The binder covered a largely nonpolar surface of the bacterial UPF0311 protein RHA1_ro10221, made of several strands, their connecting loops and a short helix along one side. All the structures and effects described here came from modelling, and none was tested at the bench.

Target sequence: MKLIPEFSYTAELAEPQVVGPGPYGVRQVLPVTGGTVKGDRLSGTAAIGGGDWLLAGDDGFGRLDVRAQFNTDDGAVIYMSYQGLVEVTEAAASALTGGDSSTNFGDHYFVTTPRLECGDARYGWVNQTIFVGQGRITPGPVIEFQVFRVALQ

Starting binder, a 66-residue minibinder: SGAAAFALIITYAEKKVKNLTSEEEAERLESLLEKAARKSGSSNPRAREILDRLLRQVRRWRRRNR

A model of the two together, with the target as the first chain:
């Protein structure tokens, strides 16, 4: 099996709506307000209406639960859903407070499992593809994901 | 957009406050939480409430472990 790069994206999020501590951890809902998608076969913007139903665990891991859609530059709509797991190390938390701190891909566990769906024939290949993603935190702070398709060879 | 930053900082702090082992760790955690609280401001009172609770826990630990 090989991981082949397909696209990267960043998401713009609204203020968290804090459900608060419940039986599974602290639940927060983060509405999507925008974002940028860049790749050789897929580029566009994130539409308003998606969200992350994030669960903050007391084990130092955040559990992402995302539904979103992209408008491609050539007029298609791609639905994306994913779960993710982010190990929030001290370095990652420090980068999240701003300044010059950052993390790179592989510095900590930050992995997602995207699924994509599209009815436009130009993007039909996404319907038969398993994706994985990884995240990093760059100055700003900005959270960026690189998404790969899983190829047989 | 500081929204994603707050959510993930809470994730770190919830675990760390339960596992403090030194004054240096507690000082760094308090400093991190104070920065996060300053960035939250008055625009998200529920987020501030969680941060203030965590700050009180760290400060209590520091007083008990002087």
């Amino acid at each position: 099996m090989k991981l082949i790069p397909e696209f990267s994206y960043t998401a713009e999020l609204a203020e968290p709506q804090v459900v608060g501590p419940g039986p599974y951890g602290v639940r927060q809902v983060l509405p999507v307000t925008g974002g940028t998608v860049k790749g050789d076969r897929l580029s566009g913007t994130a539409a308003i209406g998606g969200g992350d139903w994030l669960l903050a665990g007391d084990d130092g891991f955040g559990r992402l639960d995302v539904r979103a859609q992209f408008n491609t530059d050539d007029g298609a709509v791609i639905y994306m859903s994913y779960q993710g797991l982010v190990e929030v190390t001290e370095a990652a938390a420090s980068a999240l407070t701003g300044g010059d701190s950052s993390t790179n891909f592989g510095d900590h566990y930050f992995v997602t499992t995207p699924r994509l769906e599209c009815g436009d024939a130009r993007y039909g290949w996404v319907n038969q593809t398993i994706f994985v993603g990884q995240g990093r935190i760059t100055p700003g702070p900005v959270i960026e994901f690189q998404v790969f398709r899983v190829a047989l060879q | 957009s500081g929204a994603a930053a707050f959510a993930l900082i809470i994730t770190y702090a919830e675990k760390k406050v339960k596992n403090l082992t030194s004054e240096e760790e507690a000082e760094r955690l308090e400093s991190l939480l104070e920065k996060a609280a300053r960035k939250s401001g008055s625009s998200n009172p529920r987020a501030r409430e969680i941060l203030d609770r965590l700050l009180r826990q760290v400060r209590r630990w520091r007083r008990r472990n002087r």

In the starting model, the binder's first helix lay between the target's P16 and L96. Its second helix ran past the target's helix, and its third reached the target's V18.

## Mutant 1: I9V

In the I9V mutant, the binder's hold on the target was predicted to be stronger. Isoleucine, in the first helix, had rested against the target's L96 and T97, whereas valine met A93. Binder I10 also picked up the target's V26 and A56, and binder K39 leaned on T97. Removing one carbon may have let the helix settle more snugly. I9V was carried forward.

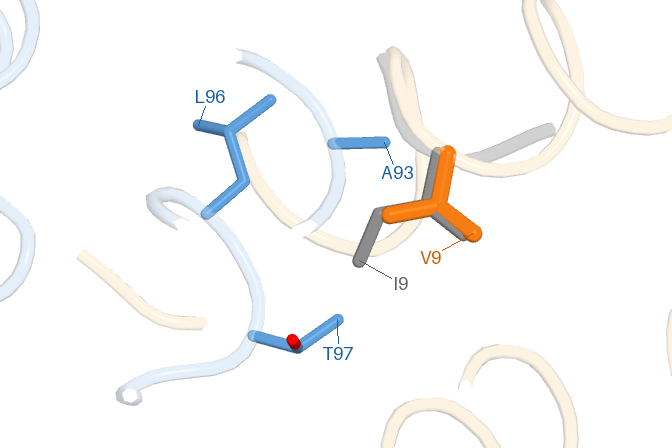
I9V beside the target's A93, L96 and T97, with the old side chain gray, the new one orange and target residues blue. Throughout, dashed lines are the polar contacts of just the one model drawn; the text counts only contacts that most of the models share.

## Mutant 2: A47S

Within the binder, the A47S change did not appreciably alter predicted affinity. Alanine and serine alike only grazed the target's V18 from the third helix, so the added hydroxyl apparently had little to gain or disturb. The running best kept its alanine.

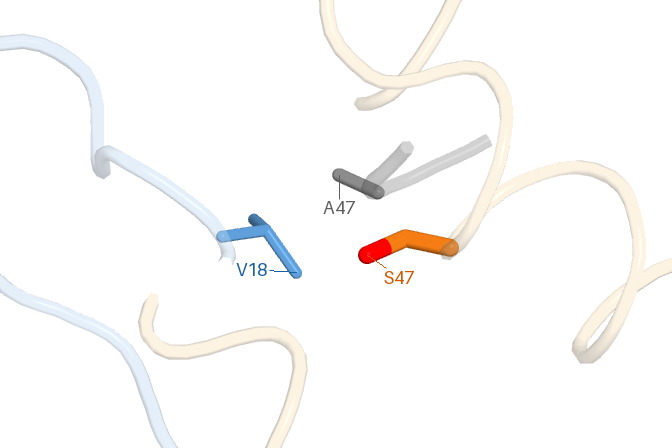
A47S and the target's V18.

## Mutant 3: A3M, Y12H, E14F

The binder with A3M, Y12H and E14F was a comparable hit to the running best in the predictions. Near the N-terminus, methionine traded the target's L13 for P16 while staying on E15. In the first helix, histidine preserved tyrosine's contacts with the target's V88, T89, E90 and A93 and added a hydrogen bond to the V88 backbone. Phenylalanine stayed beside the target's D58 and also reached V26. The additions brought no net benefit, and none was kept.

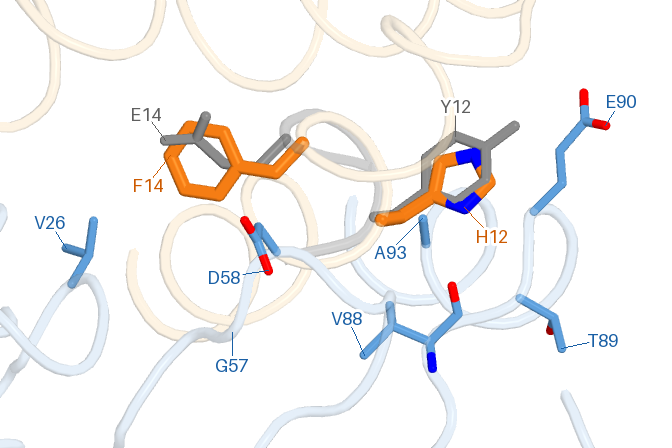
Y12H and E14F with the target's V26, D58, V88, T89, E90 and A93.

## Mutant 4: L32Q

In the L32Q mutant, the modelled hold on the target was weaker. Leucine, in the second helix, had sat against the target's A93 and T97; glutamine merely skimmed these and neighbouring E90 and S94. An amide is a poor substitute for a hydrocarbon against methyl groups, which probably explained the loss. The mutation was dropped.

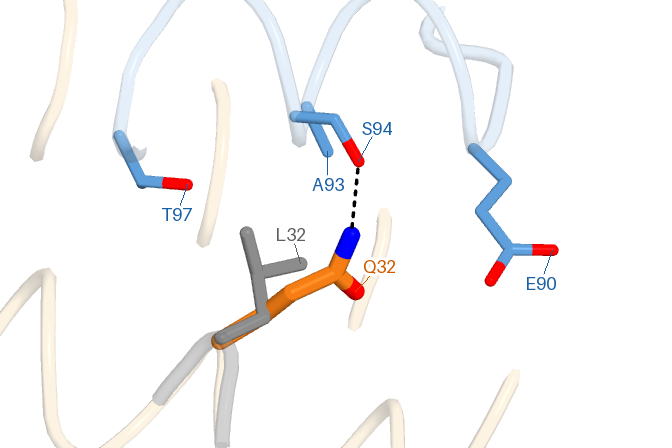
L32Q facing the target's E90, A93, S94 and T97.

## Mutant 5: T11V

The T11V change increased the binder's predicted affinity. Threonine, in the first helix, had touched the target's G60, F61 and V88, and valine added A56 and G62. The two side chains have nearly the same shape, but threonine's hydroxyl had shown no hydrogen bond to the target. Replacing it with a methyl probably improved the packing and avoided burying an unpaired polar group. T11V joined the running best.

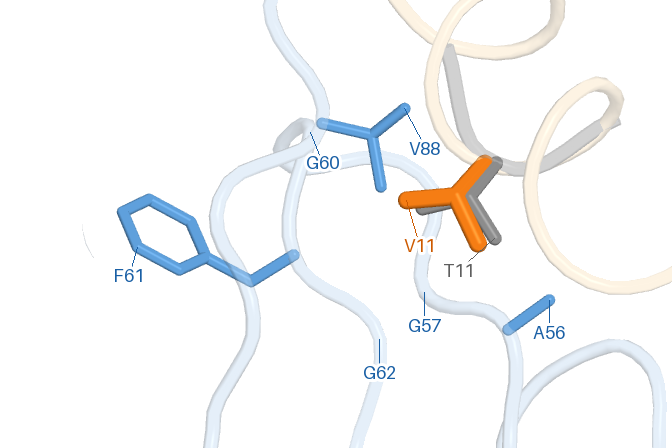
T11V among the target's A56, G60, F61, G62 and V88.

## Mutant 6: A37L, N44Q, R46V

With A37L, N44Q and R46V, the binder was predicted to be a weaker hit than the running best. Position 37, in the second helix, made no lasting target contact in either form. In the following loop, glutamine kept asparagine's hydrogen bond to the target's P16 backbone and added both a backbone hydrogen bond and packing at V18. In the third helix, arginine had lain against V18, while valine only brushed the target's V18, G20 and P21. The responsible mutation could not be singled out, and the set was not adopted.

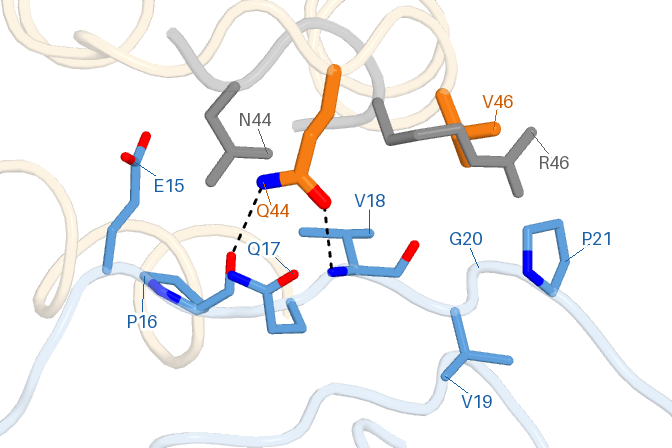
N44Q and R46V along the target's E15 to P21.

## Mutant 7: A26G

In the A26G mutant, the computed hold on the target was essentially unchanged. This second-helix position had no persistent target contact before or after. Glycine tends to destabilize helices, but no penalty showed here. Alanine stayed.

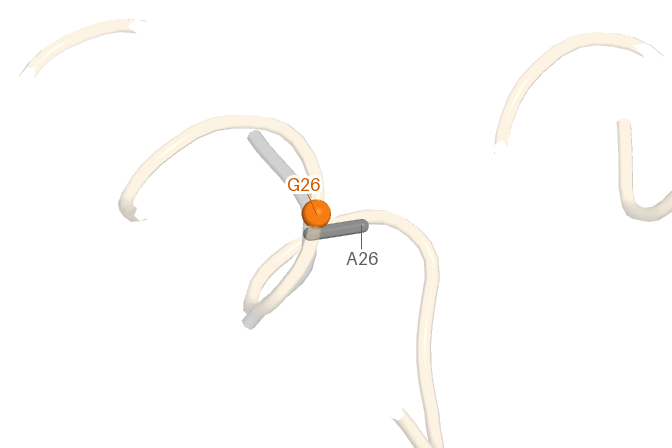
A26G, with no target residue close enough to draw.

## Mutant 8: N44Q, R46V, R60E

Together, N44Q, R46V and R60E increased the binder's predicted affinity. Q44 again hydrogen-bonded to the backbone of the target's P16 and V18, and now also to E15. V46 again made only light contact, and position 60, in the third helix, stayed off the target.

This mutant differed from mutant 6 only in having R60E and lacking A37L. Neither site touched the target, so direct contacts did not readily explain the reversal; helix packing or overall charge may have mattered. All three mutations were carried forward.

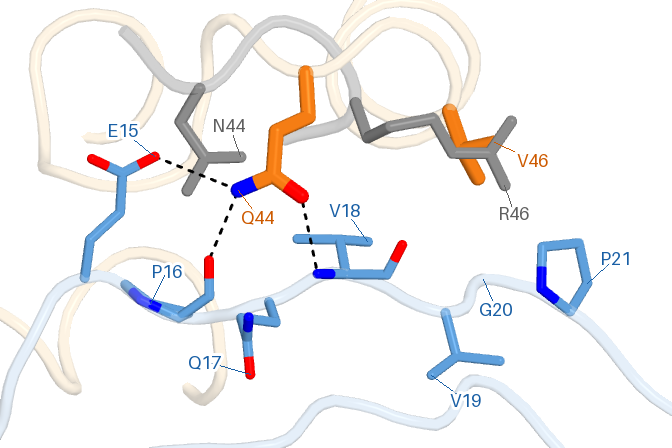
N44Q and R46V beside the target's E15, P16, V18, G20 and P21.

## Mutant 9: F6L, S40A, Q44D

The binder with F6L, S40A and Q44D was a far weaker predicted hit than the running best. Leucine, in the first helix, lost phenylalanine's contacts with the target's V18 and Q28. Alanine, in the second, lost serine's contact with the target's E15. Aspartate gave up glutamine's hydrogen bonds and placed a negative charge near that same glutamate. Lost packing and repulsion were both plausible causes, and the set was discarded.

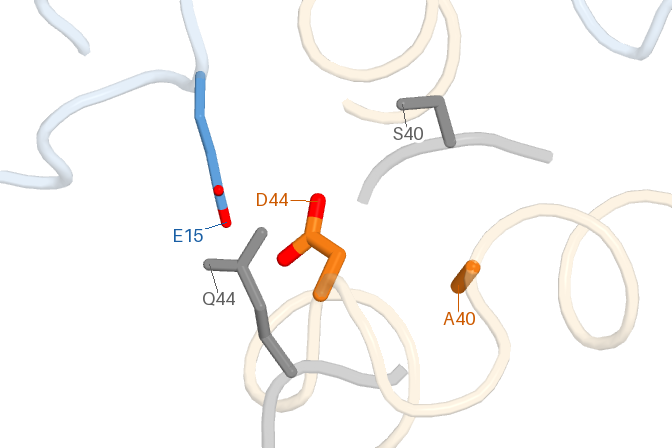
Q44D and S40A near the target's E15, with the old binder laid onto the new pose.

## Mutant 10: S1E, A7N, I50V

In the mutant carrying S1E, A7N and I50V, the predicted hold on the target was much weaker. The binder's first residue lost its backbone hydrogen bond with the target's P141. In the first helix, asparagine kept alanine's backbone hydrogen bond to the target's Q28, but its side chain now lay against Q28, L30 and L54. Valine, in the third helix, settled against the target's P21. A larger, polar group among leucines may have been costly, although it was not tested alone. None was retained.

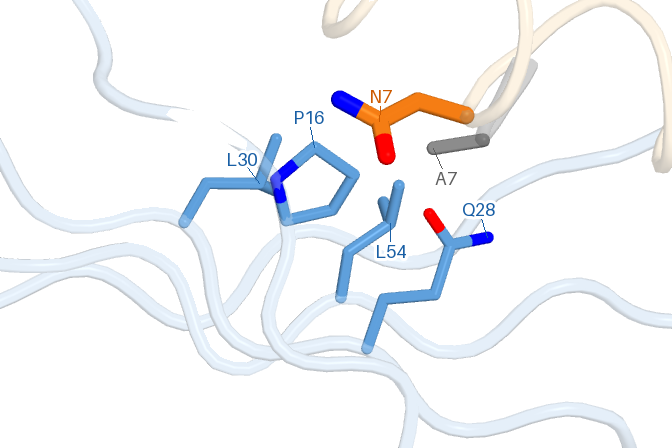
A7N with the target's P16, Q28, L30 and L54.

## Mutant 11: A5W, L32W, S40N

The combination of A5W, L32W and S40N sharply decreased the binder's modelled affinity. Alanine 5, just ahead of the first helix, had touched only the target's L96; tryptophan also reached L13, L30, L54 and I143. W32 kept the target's A93 and T97 but lost S94, and N40 left E15 to graze L96 and T97. The whole binder shifted, suggesting that the large rings had pushed it out of place. The running best stood.

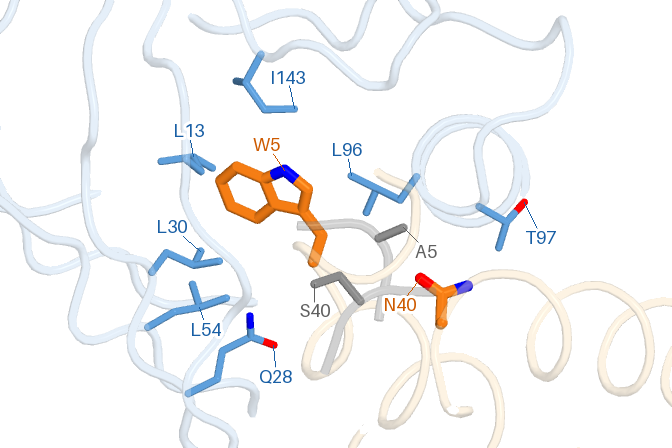
A5W and S40N with the target's L13, Q28, L30, L54, L96, T97 and I143.

## Mutant 12: S31R

With S31R, the binder was predicted to be a comparable hit to the running best. Neither side chain engaged the target from this second-helix position. Nearby binder R28 lost its packing against the target's E90, at no evident cost. S31R was not kept.

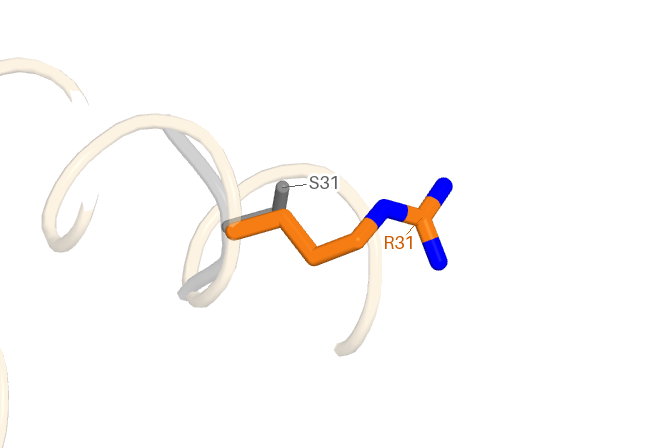
S31R, with no target residue within drawing range.

## Mutant 13: S40A

In the S40A mutant, the binder's computed hold was weaker. Removing the hydroxyl ended this residue's contact with the target's E15. The first helix also rearranged its contacts, with binder F6 leaving the target's V18 and Q28, and binder A7 leaving L30. The cost may therefore have been partly indirect and dependent on the surrounding sequence. Serine stayed.

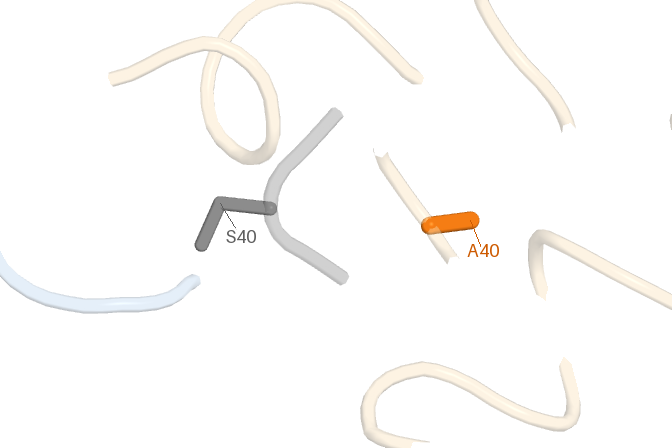
S40A, with the old binder laid onto the new pose and no target residue near enough to draw.

## Mutant 14: T21K, L32I, S40A

Taken together, T21K, L32I and S40A increased predicted affinity. Position 21, in the loop after the first helix, remained off the target. Isoleucine kept leucine's contacts with the target's A93 and S94 but released T97, and A40 again lost E15. Meanwhile binder F6 moved onto the target's P16, and the backbones of binder A4 and F6 gained hydrogen bonds to the target's Q28.

Since S40A alone had been unfavorable, T21K, L32I or both apparently changed its context, perhaps by reseating the first helix. All three entered the running best.

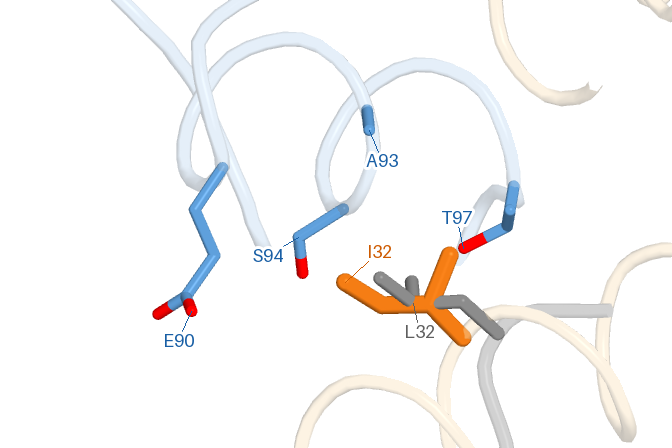
L32I against the target's E90, A93, S94 and T97.

## Mutant 15: V11S

The binder with V11S was modelled as a comparable hit to the running best. Valine had by now been nestling against the target's V26, A56 and G57. Serine instead touched G60 and hydrogen-bonded to the backbone of G57, G60 and F61, while binder K18 gained a salt bridge to the target's D58. Unlike the original threonine, serine found partners for its hydroxyl, which probably offset the lost packing. Valine was retained.

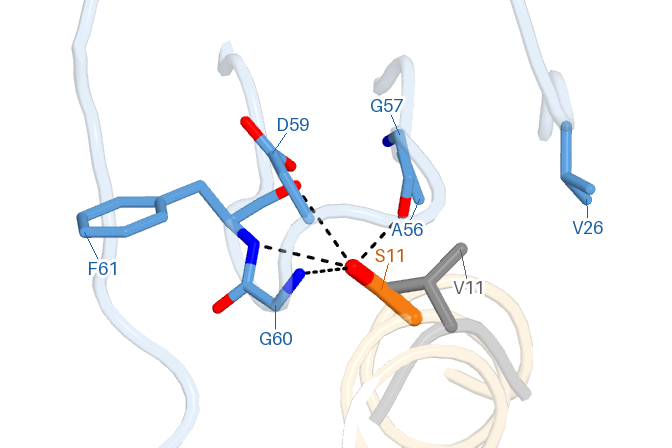
V11S with the target's V26, A56, G57, D59, G60 and F61.

## Mutant 16: A7F

In the A7F mutant, the predicted hold on the target was far weaker. Alanine had fitted against the target's V26 and Q28, with a backbone hydrogen bond to Q28. Phenylalanine extended to V18, but that hydrogen bond disappeared, as did the one from binder A4. The ring was probably too large to let the backbone approach Q28. It was not kept.

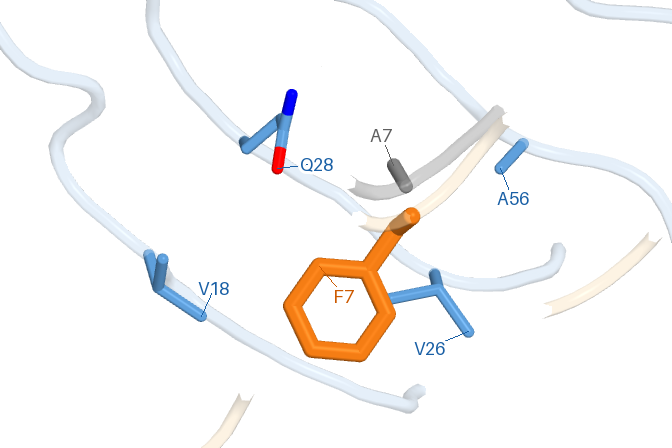
A7F with the target's V18, V26, Q28 and A56.

## Mutant 17: A5H, I32Y, Q44F

The A5H, I32Y and Q44F changes together greatly decreased the binder's predicted affinity. Histidine left the target's L96 for P141. Tyrosine hydrogen-bonded to the target's A93 backbone and exchanged S94 for T97. Phenylalanine met the target's E15 but lost glutamine's hydrogen bond to P16. The binder shifted, and its A4 and F6 lost their hydrogen bonds to the target's Q28. As in mutant 11, added bulk was a likely cause, and the set was dropped.

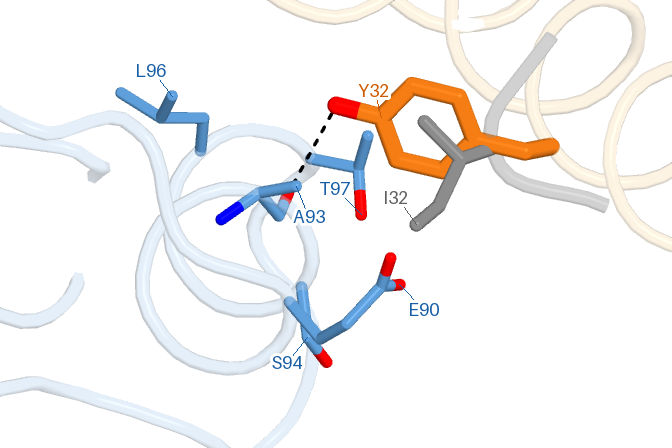
I32Y beside the target's E90, A93, S94, L96 and T97.

## What the target wanted

The best design overall was mutant 14, carrying I9V, T11V, T21K, L32I, S40A, N44Q, R46V and R60E. It was predicted to bind far better than the starting binder, with a confidently modelled interface.

Final sequence: SGAAAFALVIVYAEKKVKNLKSEEEAERLESILEKAARKAGSSQPVAREILDRLLRQVREWRRRNR

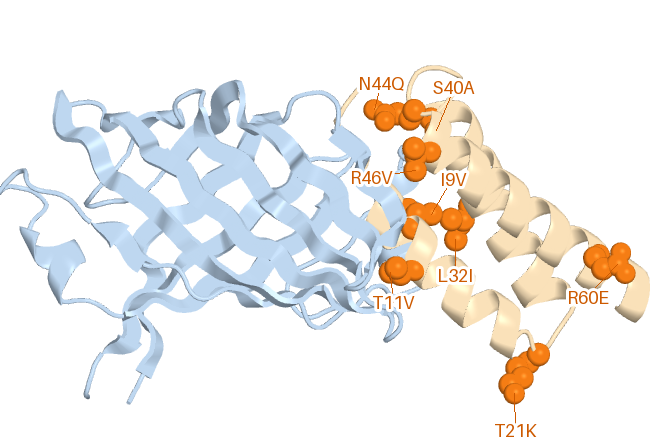
The final complex, with the target pale blue, the binder pale orange and side chains that differ from the start as orange spheres.

The predictions favored a closely seated first helix, with the backbones of binder A4, F6 and A7 hydrogen-bonded to the target's Q28. Position 7 did best as alanine and position 9 as valine. Position 11 accepted either valine for packing or serine for hydrogen bonding. Binder F6 covered the target's P16, L8 filled the nonpolar patch of L54, V86, V88 and L96, and Y12 lay across V88 to A93, though none of these was varied alone.

Around that core, the models favored leucine or isoleucine at 32 against the target's A93, and an amide side chain at 44 by the P16 backbone. Binder R28 formed a salt bridge with the target's E90.

The clearest things to avoid were bulk at 7 and glutamine at 32. Rings at 5, 32 or 44, leucine at 6 and an acid facing the target's E15 were also suspect, but appeared only in combinations. Throughout, additional contacts did not guarantee stronger predicted binding, especially when they displaced the binder.